Engineer: The target is the threonylcarbamoyl adenosine (T6A) tRNA modification protein of Malacoplasma iowae: MKLLIDGSLNYLELLLIDVNNKIVSTFFIMQNKNLTDILVDSVDQFLQKNMITKNMISELLIINGPGSFTSIKLVSIFANTWKQFFPAVVLKQLNTCLWNSAPKKTINILDAKSNFYYVNINFDLTSENKKHIVNLISKDKLKLSLYSEKLLVNFIKDIQNPIFKWEFNKDNFINVDRIIPNYVKPAV

The starting design is a 67-residue minibinder: QYSLFDLNLDGDVSKDEMLRFPRKLMEFLAGRKLTDSEFMRLKDAIQDKYDNGFDDVEIDFDEVFNQ

Where does it sit?

Analyst: Its first helix lies across a hydrophobic, helical patch formed by target Val40, Leu74, Ile77, Phe78, Trp82 and Phe85, with acidic Asp37, Asp41 and Asp44 along one edge. All structures and binding changes here are computed, not measured. Each mutant is compared with the parent, meaning the best design so far.

Engineer: Do Asp6Trp and Phe21Leu make this a better binder?

Analyst: No, a worse one, by prediction. In the binder's opening loop, position 6 trades a backbone hydrogen bond to target Lys73 for contact with Leu74. In the first helix, Phe21 spans target Val40, Leu74 and Ile77, while leucine reaches only Leu74. The binder also shifts. Thinner coverage of the patch may matter, but the two swaps can't be separated.

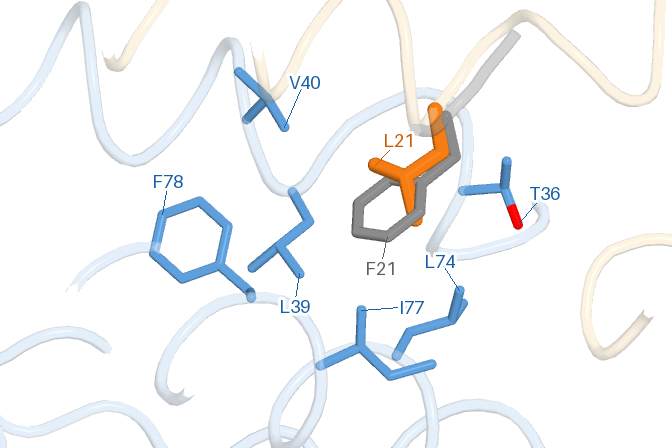
Phe21Leu near target Val40, Leu74 and Ile77, with the old side chain gray, the new one orange and target residues blue. The close-ups each come from a single predicted structure, whose polar contacts are dashed; the text goes by what most predictions agree on, which may be fewer bonds.

Engineer: Is Met18Ile an improvement over the parent?

Analyst: No, it's predicted to be on par. Neither side chain at this first-helix position keeps steady contact with the target, so exchanging one hydrophobic residue for another probably has little to act on.

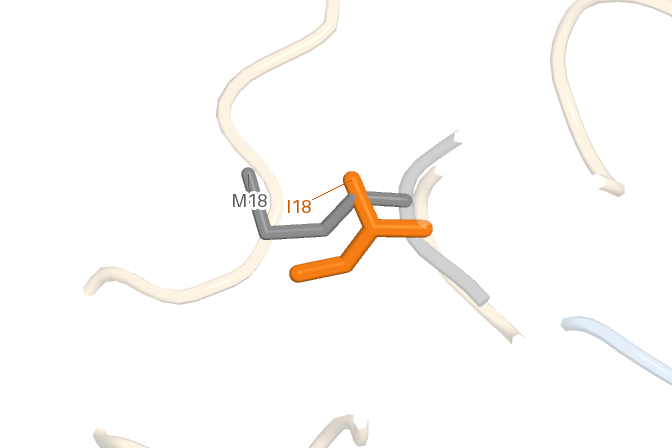
Met18Ile, with no target residue close enough to draw.

Engineer: Would Arg20Asp with Leu29Ile be a gain or a loss?

Analyst: Neither, in the model. Binder Arg20 forms a salt bridge with target Asp37, and aspartate puts a like charge there instead. Isoleucine keeps leucine's contacts with target Thr81, Trp82 and Phe85 and adds Phe86, while binder Asp6 gains a salt bridge to target Lys73. Either the changes offset each other or the original bridge contributes little.

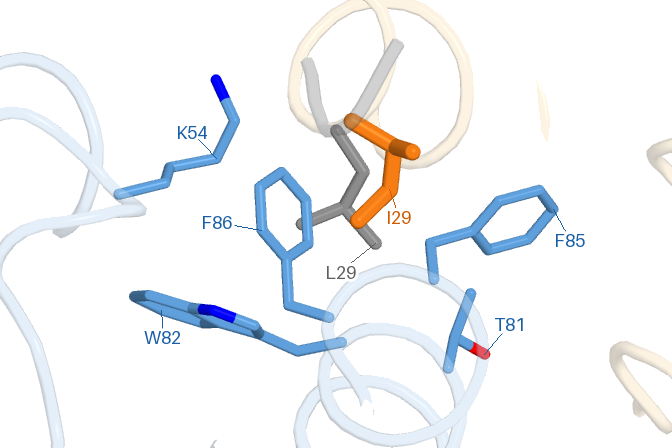
Leu29Ile near target Thr81, Trp82, Phe85 and Phe86.

Engineer: How should Asp10Ala with Ala30Ile rank against the parent?

Analyst: Level with it, as computed. Alanine gives up the hydrogen bond from the binder's loop to target Thr70. At position 30, isoleucine rests against target Phe85, which alanine only grazes. A lost polar contact and a new hydrophobic one may cancel out.

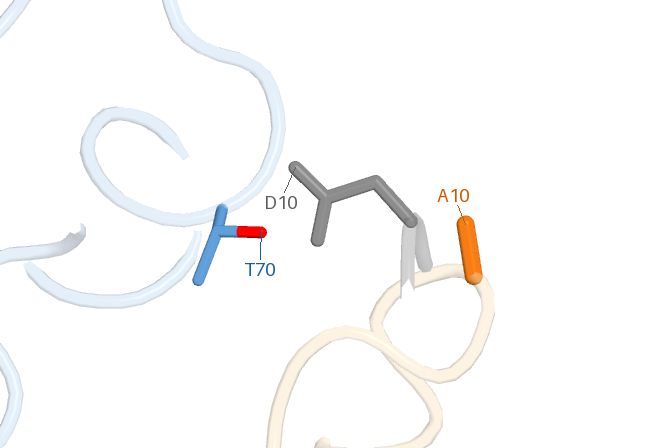
Asp10Ala near target Thr70.

Engineer: Would Met26Asp with Tyr50Asn compromise the binder's hold?

Analyst: Yes, the predicted hold weakens. Tyr50, in the binder's second helix, lies against target Asn80 and Arg178, whereas the shorter asparagine just brushes Gln84. Position 26 presses closer to target Phe85, but now with a charge, an awkward partner for an aromatic face. The binder moves, and either swap could be responsible.

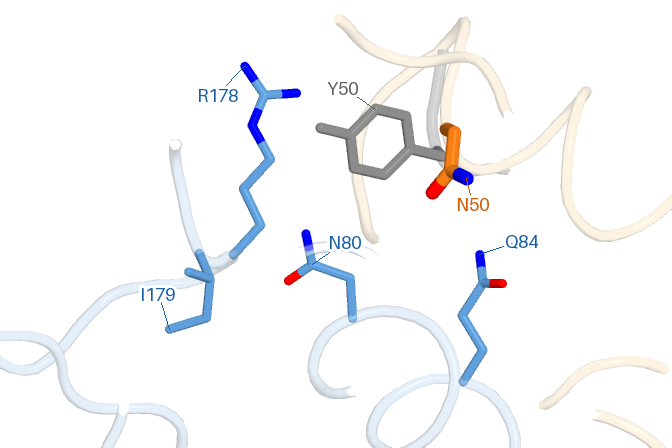
Tyr50Asn near target Asn80, Gln84 and Arg178.

Engineer: Does Leu29Gln make a better binder?

Analyst: No, the model makes it a worse one. Glutamine still meets target Trp82 and Phe85 but loses Thr81, and it brings a polar amide into aromatic surroundings. Since the mutant with isoleucine here holds level, I infer that this position needs hydrophobic character more than leucine's exact shape.

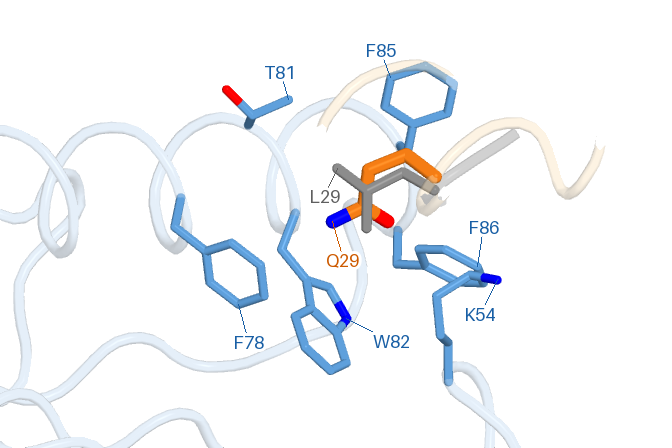
Leu29Gln near target Thr81, Trp82 and Phe85.

Engineer: Is Lys24Tyr with Phe28Ser an improvement?

Analyst: No, it's a predicted step backward. Binder Lys24 makes a salt bridge to target Asp41 and a hydrogen bond to the backbone of Asp37, and tyrosine keeps only its contact with Val40. Binder Phe28 nestles among target Val40, Asp44, Lys54, Phe78 and Trp82. Serine hydrogen-bonds to Asp44 and Lys54 but abandons the hydrophobic contacts, and the binder shifts. The new bonds apparently can't cover the combined losses.

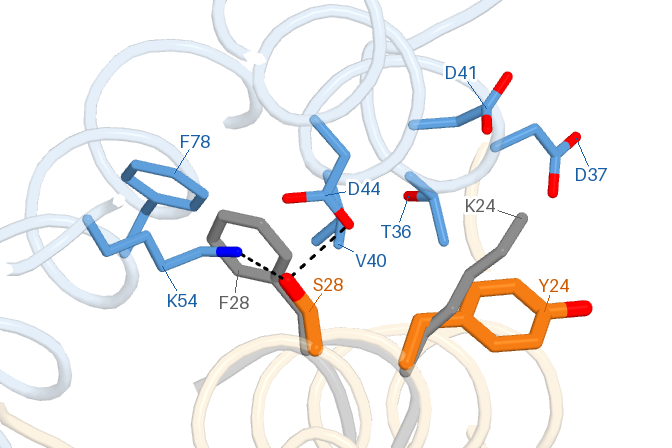
Phe28Ser and Lys24Tyr near target Asp37, Val40, Asp41, Asp44, Lys54 and Phe78.

Engineer: Would Tyr2Glu with Phe61Val be a gain or a loss?

Analyst: A predicted gain, and this mutant becomes the parent. Position 2 has no steady target contact either way, and valine in the third helix has less contact with target Phe85 than phenylalanine does. Elsewhere, binder Leu4, Phe5 and Asp12 pick up target Asn80, Thr81 and Thr70, respectively. The opening loop may settle better, but the swapped residues' own contacts don't explain the result, and neither earns sole credit.

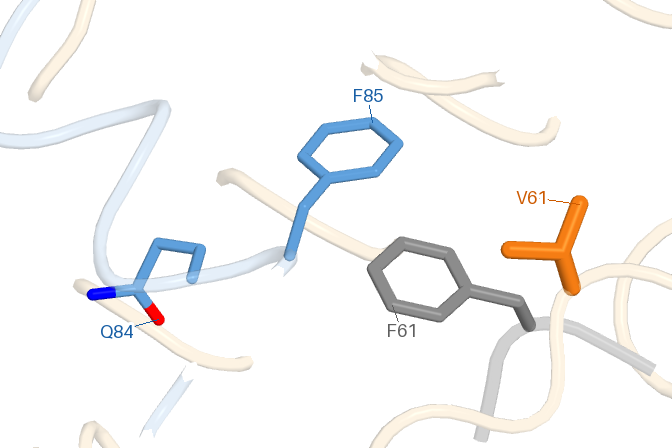
Phe61Val near target Gln84 and Phe85.

Engineer: How should Asp10Lys rank against this parent?

Analyst: Below it, in the prediction. Aspartate only skims target Val188, while lysine lies against Phe69. However, the loop contacts just gained by binder Leu4, Phe5 and Asp12 disappear. The cost may come from rearranging the loop more than from the local contact.

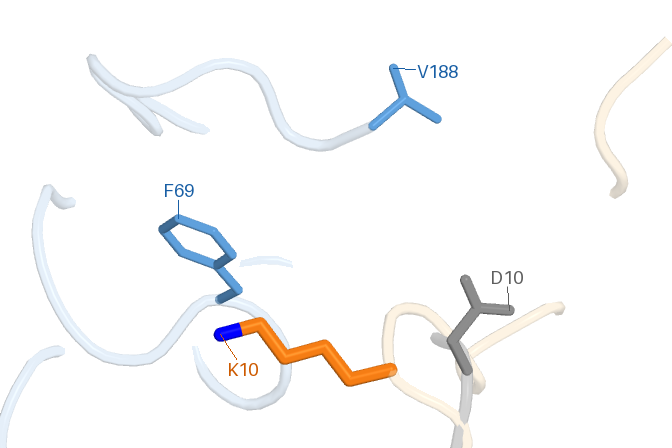
Asp10Lys near target Phe69 and Val188.

Engineer: Would Gln1Trp with Asp6Gln compromise the hold?

Analyst: Yes, the model expects so. The terminal residue goes from grazing target Ile180 to grazing Lys73, so tryptophan's large ring buries little against the target. Position 6 loses its faint contacts with target Lys73 and Ile77. The binder repositions, with its Leu4 moving from target Asn80 to Lys73 and Leu74. Neither swap supplies a firm contact of its own.

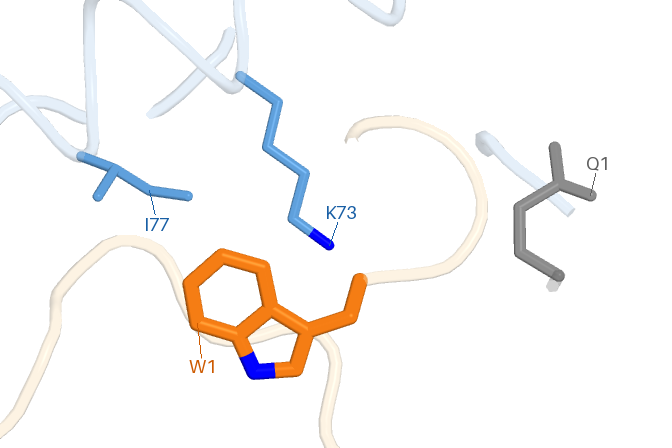
Gln1Trp near target Lys73 and Ile77, with the old binder laid onto the new pose.

Engineer: Does Leu9Gly make a better binder?

Analyst: No, it's no different as modelled. Binder Leu9 leans on target Thr70 and Lys73, and glycine has no side chain to replace that. A leucine resting on polar neighbours evidently adds little in this parent.

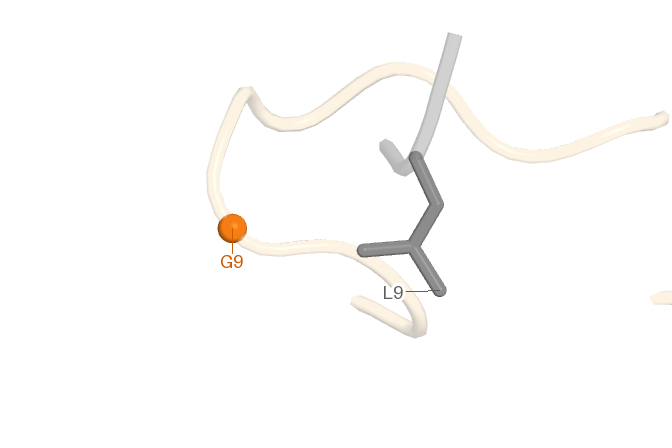
Leu9Gly with the old binder laid onto the new pose and no target residue close enough to draw.

Engineer: Is Asp6Lys with Ala30Ser an improvement?

Analyst: No, a step backward by prediction. Lysine loses aspartate's light contacts with target Lys73 and Ile77, serine comes against target Phe85, and the binder shifts. Tryptophan, glutamine and lysine at position 6 all remove a negative charge near target Lys73, and all appear in poorer mutants. That suggests the acid is useful, though each comes with a second swap.

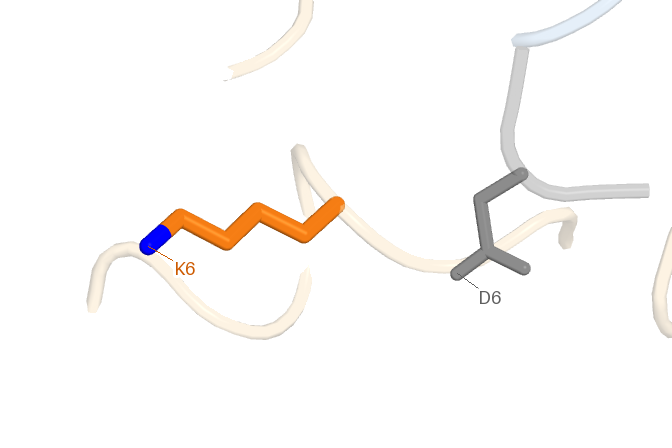
Asp6Lys with the old binder laid onto the new pose and no target residue close enough to draw.

Engineer: Would Asp56Gln be a gain or a loss?

Analyst: A computed loss. Asp56, in the loop before the binder's third helix, forms a salt bridge with target Lys83. Neutral glutamine can't, and it ends up just touching target Lys73 and Ile77 as the binder moves. With no second swap involved, this suggests the charge helps position the loop.

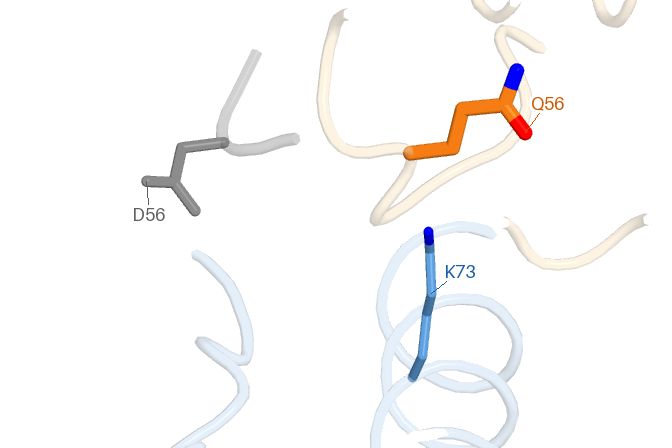
Asp56Gln near target Lys73, with the old binder laid onto the new pose.

Engineer: How should Ile46Leu with Tyr50Leu rank?

Analyst: Below the parent, according to the model. Binder Ile46 contacts target Gln84 and Phe85, while binder Tyr50 lies along target Asn80, Gln84 and Arg178 and makes a backbone hydrogen bond with Arg178. In the shifted mutant, neither leucine keeps steady contact. Hydrophobicity alone seems insufficient on the second helix, where shape and reach may also count.

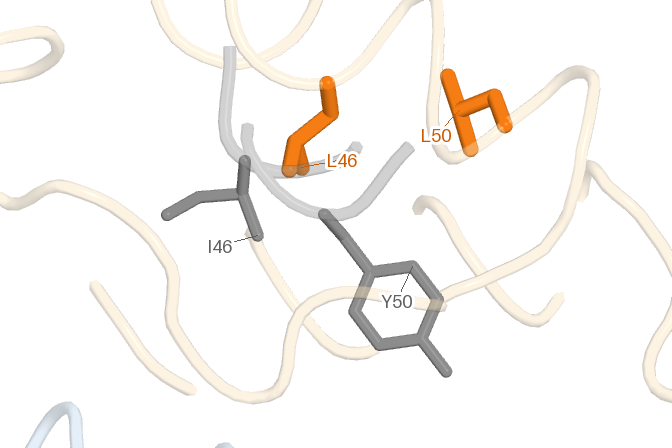
Tyr50Leu and Ile46Leu with the old binder laid onto the new pose and no target residue close enough to draw.

Engineer: Would Pro22Tyr compromise the hold?

Analyst: Unlikely. The predicted hold tightens, and this is the new parent. Proline has no steady target contact, whereas tyrosine lies against target Ile77. Removing proline may also steady the first helix by restoring a backbone hydrogen-bond donor. The binder resettles: its Met18 reaches target Ile77, its Ala30 meets target Phe85, and its Asp56 pairs with target Arg178. Binder Leu4 and Phe5 lose their contacts with that stretch of target helix, so those are apparently dispensable.

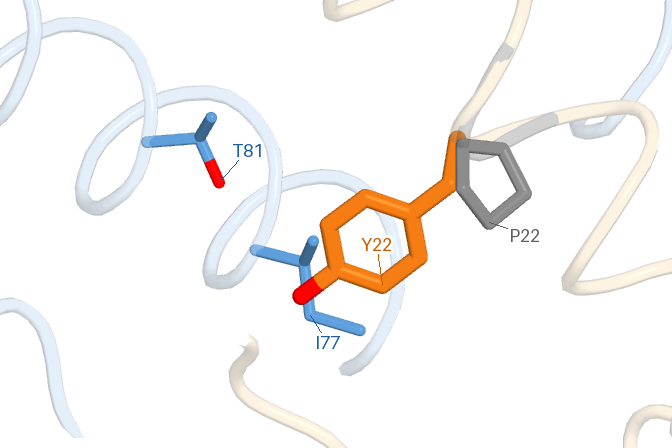
Pro22Tyr near target Ile77 and Thr81.

Engineer: Do Asp10Lys and Val57Pro make a better binder?

Analyst: No, the prediction is no different. Lysine drops aspartate's glancing contact with target Phe69, and proline skims target Ile77 just as valine does. Binder Asn8 gains a hydrogen bond to target Thr70, without a clear benefit. Both swapped loop positions look peripheral.

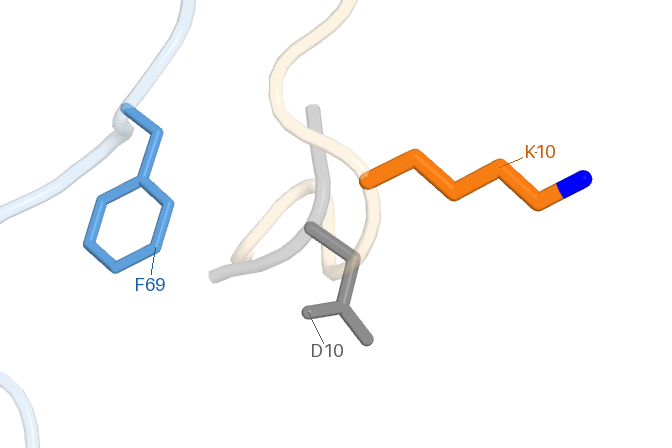
Asp10Lys near target Phe69.

Engineer: Is Asp10Lys alone an improvement on this parent?

Analyst: No, it's modelled as on par. Again, only the faint contact with target Phe69 goes. The same swap hurts the previous parent, perhaps because the loop arrangement it disturbs there has already changed here.

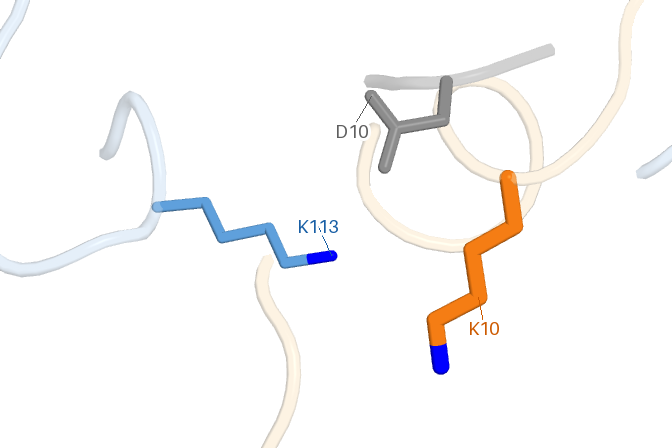
Asp10Lys near target Lys113, with the old binder laid onto the new pose.

Engineer: Would Val57Pro alone be a gain or a loss?

Analyst: Neither, by prediction. Both side chains only brush target Ile77. Neighbouring binder Asp56 loses its salt bridge to target Arg178, so that particular pairing doesn't seem essential.

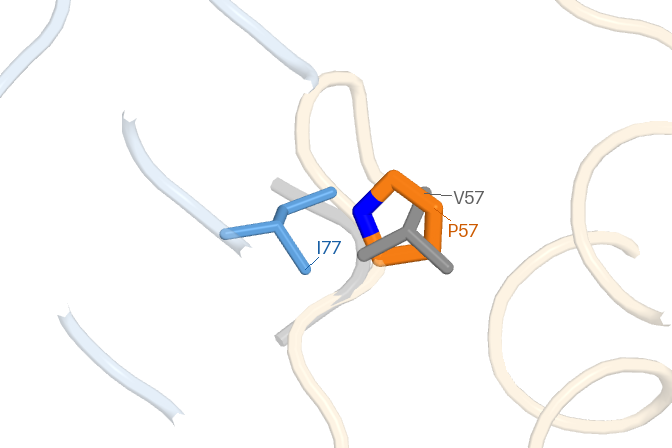
Val57Pro near target Ile77.

Engineer: Which design comes out best overall?

Analyst: The one carrying Tyr2Glu, Phe61Val and Pro22Tyr, which is predicted to bind far better than the start, with a confidently modelled interface: QESLFDLNLDGDVSKDEMLRFYRKLMEFLAGRKLTDSEFMRLKDAIQDKYDNGFDDVEIDVDEVFNQ

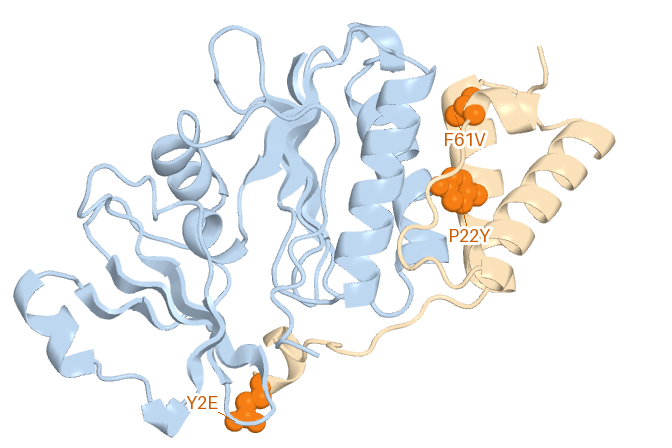
The whole final complex, with the target pale blue, the binder pale orange and side chains that differ from the start as orange spheres.

Engineer: So what does this target want from a binder?

Analyst: The predictions favor a helix that covers the patch from target Val40 to Phe85 with large hydrophobic side chains: binder Phe21, Tyr22, Leu25, Phe28 and Leu29. Single swaps give the clearest support for tyrosine over proline at 22 and a nonpolar residue at 29. The case for Phe21, Phe28 and Lys24, which meets the target's acidic edge, comes from paired swaps, and Leu25 rests on contacts alone.

Around that core, the final binder's opening loop lies along target Leu9 and Asn10, its Asp56 and Glu58 pair with target Arg178, and its Val61 meets target Gln84 and Phe85. The predictions favor keeping Glu2 and Val61 together, Asp56 and, less certainly, Asp6, Ile46 and Tyr50. Binder positions 9, 18 and 57 tolerate the swaps tried, while position 10 depends on the parent. They argue against shrinking the core aromatics or putting polar side chains into the hydrophobic patch, even in exchange for new hydrogen bonds.